Student: Which surface of the target does this binder cover?

Tutor: A strand, loop and helix of the clostridial 16S rRNA methyltransferase RsmD, where exposed hydrophobic side chains lie among charged ones. Structures and outcomes here are all computed, and none comes from a binding measurement.

Student: The target sequence is MRIIAGSARGRRFDAPEGRNTRPTLDRVKEAMFGMIQFDIENTQVLDLFSGSGSLGLEALSRGGAHCVFCDNDKKSIQVIKHNVEALGFGGRSEVLFGDAFALLPLLSAEKRRFSLVLLDPPYESDFYSRAVNELVRLNLLEDGCIILAEHAFKRPPQFNCPNISCGKTHKYGDAAVTKIIYSEQREEQS

The 66-residue minibinder starts as NDDPVEELVEMAVEVIENPGNPNGLEKAEQVLKRFEPYEDDDDNLRYYVSALRILREEMREERERQ

Folding the sequences together gives this model.
């Protein structure tokens, strides 16, 4: 696996061994970050289902200020910690072990707020809508926060939160990427 | 298999996922008593202990309002 752009461009990093994980293709990762290329600098990043940390590491390389990596698999946490240190991102990273939905209330108790959220849960899960609903309910999002969701093209996520608007969905084979924007309030164009 | 981080995470989940549980404050106190002495042994132990201290204080304040 490798970093596509930014300060660590071309650097390689490890993936968890013995896991049944779907690697994000370089082309999909380039498309995801191309959608936000003018919005990534100085972001507070949450990589909620991190795996190897590929998305969060890319965000940091492209100028994200800080990334919280979450994963419920102990081997993945060890790999993320190794990758963060190897790429020199230790001072801008937090690597948290636990279930995403148990970690979100803890982050909320600490009054954390994020400006970029990266969602790549298992494609068969219903975690997309649940994660977004919890992020909004727990007051974890800055106004204008961007949420990037990688999902199966034939199973687009559905949201019932009034503060969320779904932007363009881009298809990449059987995968798709949808950009979601959080707004604390907007009735009318500003 | 006595991984203290995994044990702390499991016990913390009981507190976090049941916010209306009348025993929530007592469970938070139990977890903190067990793991506070070891919080500096691992970054995740420190994180969870720190976050649970915050939740415990919120639970104490909520109980006082009742």

How do they meet?

Tutor: Binder helix 1 lies against target F97, A102, P105 and L106. Helix 3 runs from the strand around target L96 to A109 and E110. Each mutant is compared with the parent sequence, the best so far.

Student: Does E6N/V9A/I16E/E17P, in helix 1, improve predicted affinity?

Tutor: No, it drops. Binder positions 6 and 9 still touch target F97, and P17 trades a like-charge approach to target D99 for contact with P105. But E16 gives up the isoleucine's packing on target A102, P105 and L106. A charge probably suits that nonpolar patch poorly, though proline may also disturb the helix.

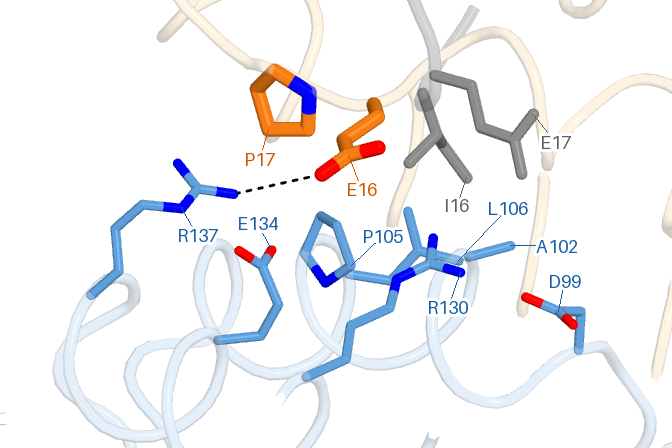
I16E and E17P near target D99, A102, P105 and L106, with old side chains gray, new ones orange and target residues blue. Only one of the repeated predictions is pictured each time, with dashes for its possible hydrogen bonds; the text follows the consensus of the predictions, so the two can differ.

Student: Is I16V alone predicted to be neutral?

Tutor: No, it's highly beneficial, and joins the parent sequence. Valine touches the same target residues, A102, P105 and L106. Elsewhere, binder A51 reaches target E110, binder E58 pairs with target K111, and binder E17 moves away from target D99. Perhaps the smaller side chain lets the helices settle better.

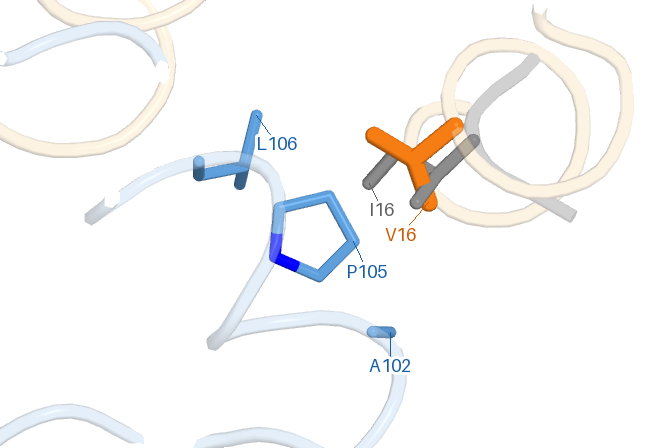
I16V beside target A102, P105 and L106.

Student: Does Y47F/R63A, in helix 3, retain less predicted affinity than the parent sequence?

Tutor: No, it holds more, and both mutations stay. Binder F47 loses the tyrosine's hydrogen bond to target E110, but keeps packing on L96, L106 and E110 and adds L107. A plain ring plausibly suits these leucines. Binder position 63 makes no lasting contact either way, though its contribution can't be separated.

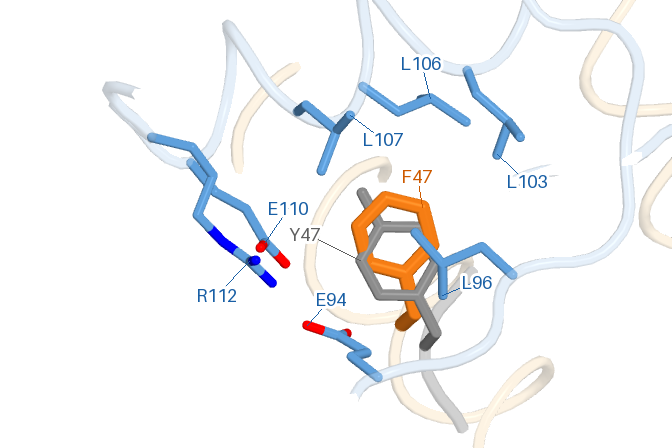
Y47F among target L96, L106, L107 and E110.

Student: Is V9F/V16N a predicted upgrade or downgrade?

Tutor: A large downgrade. Binder F9 leaves target F97 for G98, A102 and L103, while binder N16 keeps only target L106. Binder A51 and L52 also lose that leucine. Extra bulk at 9, polarity at 16, or both may unsettle the fit.

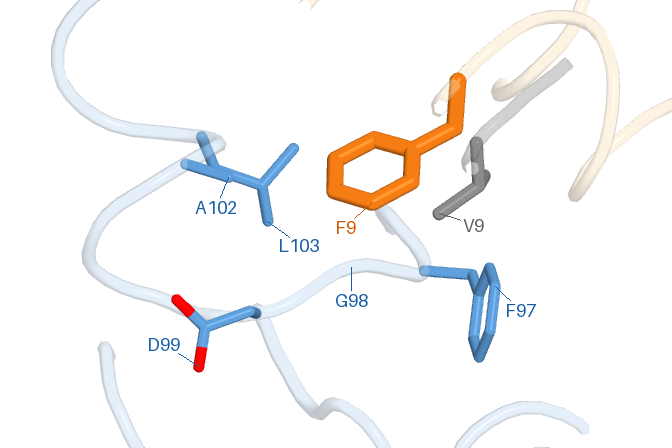
V9F near target F97, G98, A102 and L103.

Student: Does F47N/A51G push predicted affinity up or down?

Tutor: Far down, with no reliable bound arrangement to inspect. In the parent sequence, both binder residues touch target L106 and E110, and the ring reaches L96 and L107 too. Asparagine and glycine presumably remove much of that nonpolar cover, and glycine can loosen a helix.

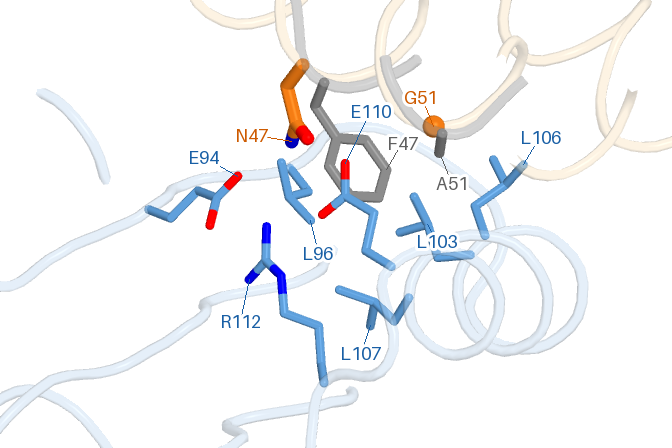
F47N and A51G laid onto the parent's pose, near target L96, L106, L107 and E110.

Student: Does F47H/I54M improve modelled affinity?

Tutor: No, it falls sharply, and again the binder's placement is uncertain. Histidine offers the target's leucines a smaller, more polar ring, while flexible methionine replaces the binder isoleucine resting on target A109 and E110. Either could be responsible.

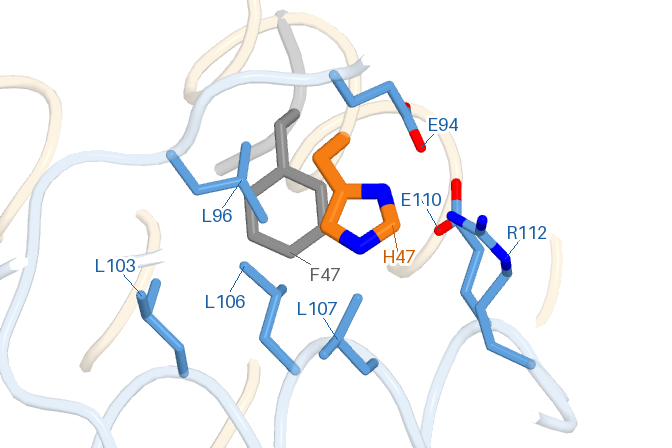
F47H with target L96, L106, L107 and E110.

Student: Is V13T/L45I/S50R/L55F neutral for predicted binding?

Tutor: No, it's beneficial, and all four enter the parent sequence. Binder S50 only grazed target E110, whereas R50 forms salt bridges with E94 and E110, despite the nearby positive R112. Binder F55 adds target L106 to its contact with A109, and binder T13 sits more firmly on target A102. Binder position 45 stays out of contact, and the E58 bridge to target K111 disappears. Charge pairing and broader packing may both help, but no mutation is isolated.

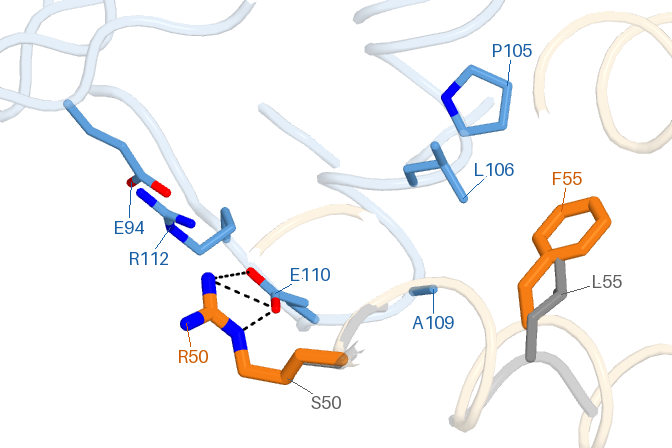
S50R and L55F near target E94, L106, A109, E110 and R112.

Student: Does D3N, in the binder's opening loop, retain less predicted affinity?

Tutor: No, about the same, so it isn't kept. The aspartate's salt bridge to target K74 vanishes, and asparagine finds no lasting partner. That peripheral pair seems to be worth little, perhaps because water competes for it.

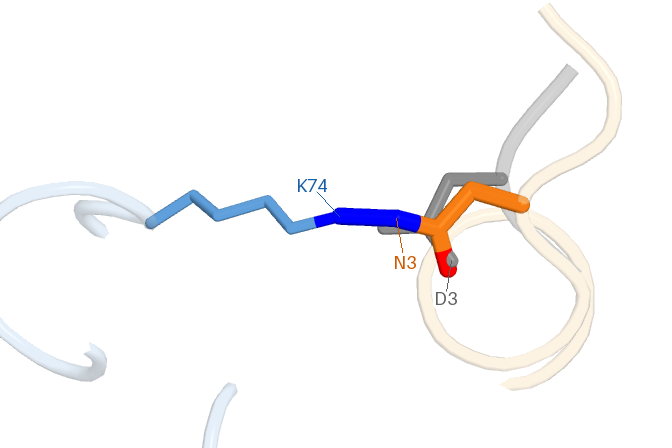
D3N near target K74.

Student: Is Y48I, in helix 3, an upgrade or a downgrade in the predictions?

Tutor: A large downgrade. The binder's tyrosine hydrogen-bonds to the backbone of target F97 and lies against L103 and L106. Isoleucine only brushes L106, and the binder shifts, its V9 losing target F97 and its V16 losing target A102. The shorter, branched side chain apparently can't anchor this spot.

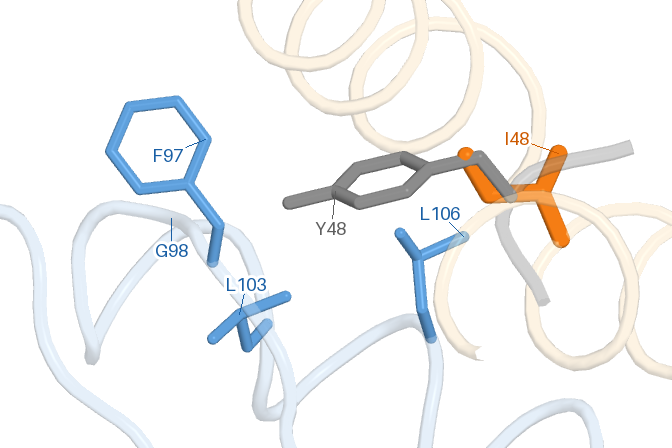
Y48I near target F97, L103 and L106.

Student: Does Y48F move predicted affinity up or down?

Tutor: Down, though less steeply. The ring still packs on target L103 and L106, but the bond to the F97 backbone is gone, and binder F47 loses target L103. Comparing the two replacements suggests that ring and hydroxyl each contribute, so tyrosine stays.

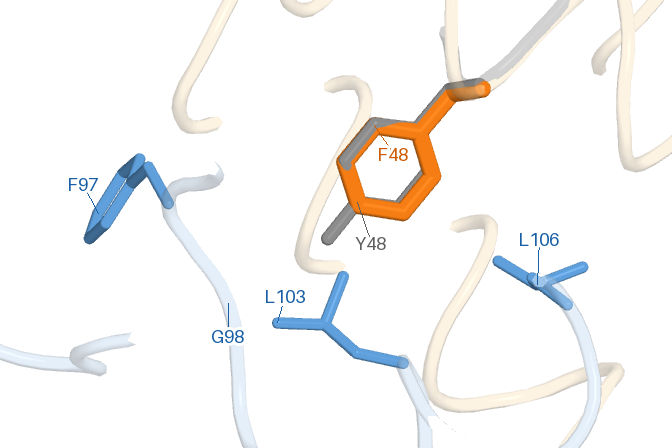
Y48F beside target F97, L103 and L106.

Student: Does E58N, further along helix 3, improve predicted affinity?

Tutor: No, it's about steady, and the parent sequence stands. The binder's glutamate rests on target A109, which asparagine hardly reaches. That edge contact appears dispensable.

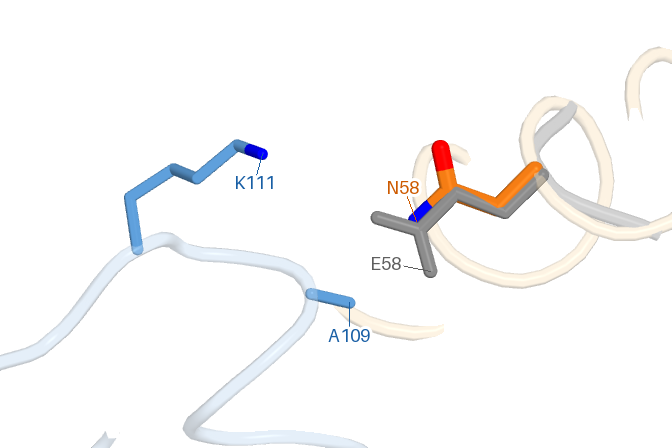
E58N near target A109 and K111.

Student: Is D40T/E58I computed to be neutral?

Tutor: Yes, roughly, and neither is kept. Binder position 40, in a loop, has no regular target contact before or after. Binder I58 packs on target A109 as glutamate did, so a hydrophobic side chain offers no evident advantage there.

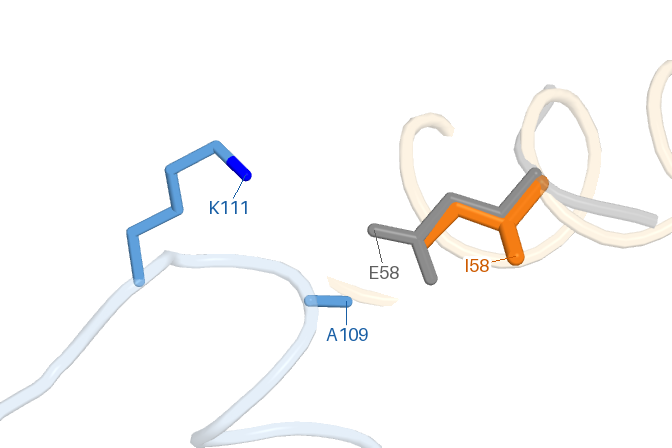
E58I near target A109 and K111.

Student: Does E17K/F47W retain less predicted affinity?

Tutor: No, about the same, so neither is adopted. Binder K17 turns a like-charge approach to target D99 into a salt bridge and adds F101, but nears the positive R130. Binder W47 keeps the ring's packing and hydrogen-bonds to target E110. Binder E58 regains target K111, while binder R50 loses packing on target E110. Gains and costs may cancel, but tryptophan seems to fit.

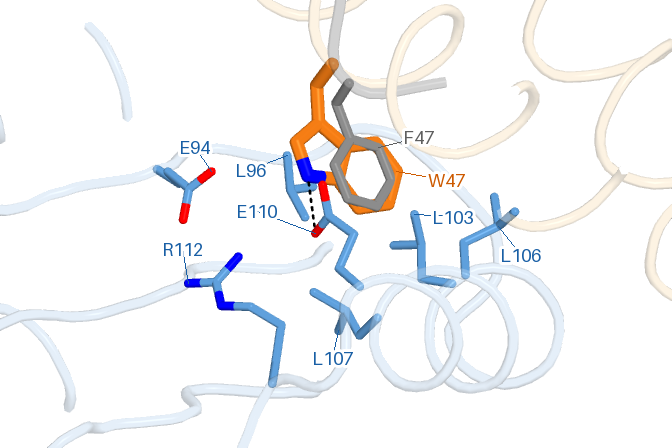
F47W among target L96, L103, L106, L107 and E110.

Student: Is L52K/E58D, in helix 3, a modelled upgrade or downgrade?

Tutor: A large downgrade, leaving no trustworthy pose. Binder L52 packed on target L106, and binder E58 on target A109. Since position 58 tolerated other replacements, I suspect the lysine, which puts a charge at a hydrophobic contact. Aspartate could also weaken the helix.

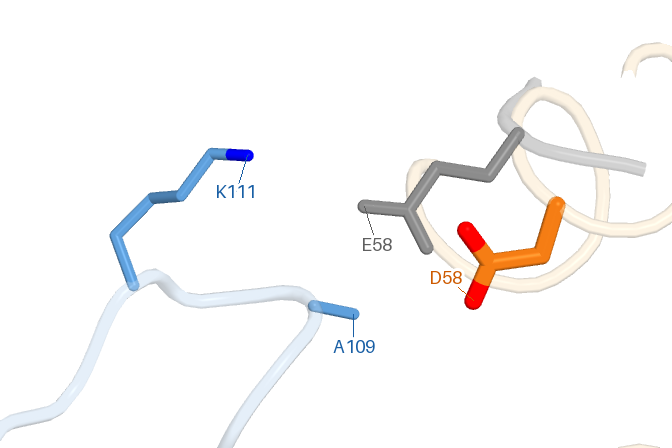
E58D laid onto the parent's pose, near target A109 and K111.

Student: Does E17Q push predicted affinity up or down?

Tutor: Neither, it seems, and glutamate stays. Binder Q17 keeps touching target A102 and replaces the like-charge approach to D99 with a hydrogen bond, while binder E6 loses target K74. As with the lysine mutant, a better local pairing brings no clear gain.

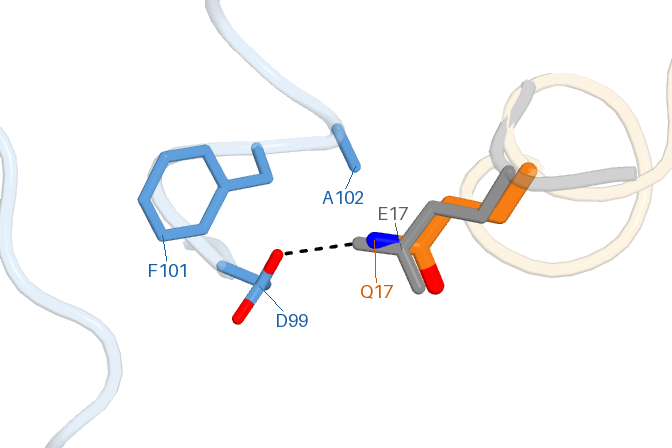
E17Q near target D99, F101 and A102.

Student: Which design comes out best?

Tutor: The one carrying V13T/I16V/L45I/Y47F/S50R/L55F/R63A, with a confidently modelled interface and far better predicted binding than the start.

Its sequence is NDDPVEELVEMATEVVENPGNPNGLEKAEQVLKRFEPYEDDDDNIRFYVRALRIFREEMREEAERQ

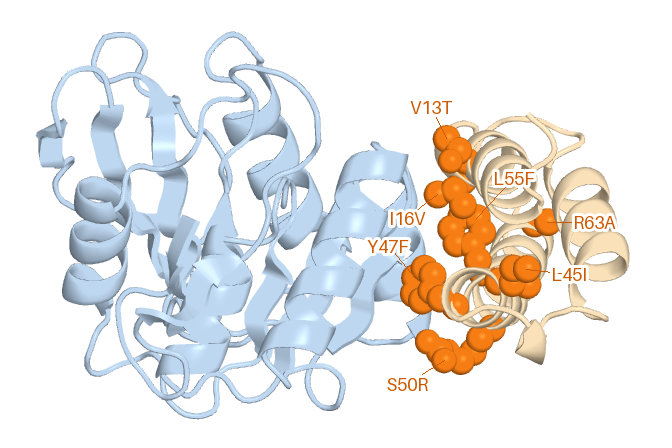
The final complex, with target pale blue, binder pale orange and side chains differing from the start as orange spheres.

Student: What does this target want from a binder?

Tutor: The predictions favor nonpolar cover around target L106. On the binder, that means valine at 16, a large aromatic at 47, and tyrosine at 48, whose hydroxyl reaches the target's F97 backbone. Binder A51, L52 and I54 extend the cover, while V5 and V9 rest on target F97 and the untested N44 hydrogen-bonds to the target's strand. Binder R50, facing target E94 and E110, is favored as part of a group with T13, I45 and F55.

Charge changes at binder positions 3, 17 and 58 seem to matter little. The predictions argue against replacing binder Y48 and, on the evidence of combined mutations only, against bulk at 9, glycine at 51, and small polar or charged side chains at 16, 47 or 52.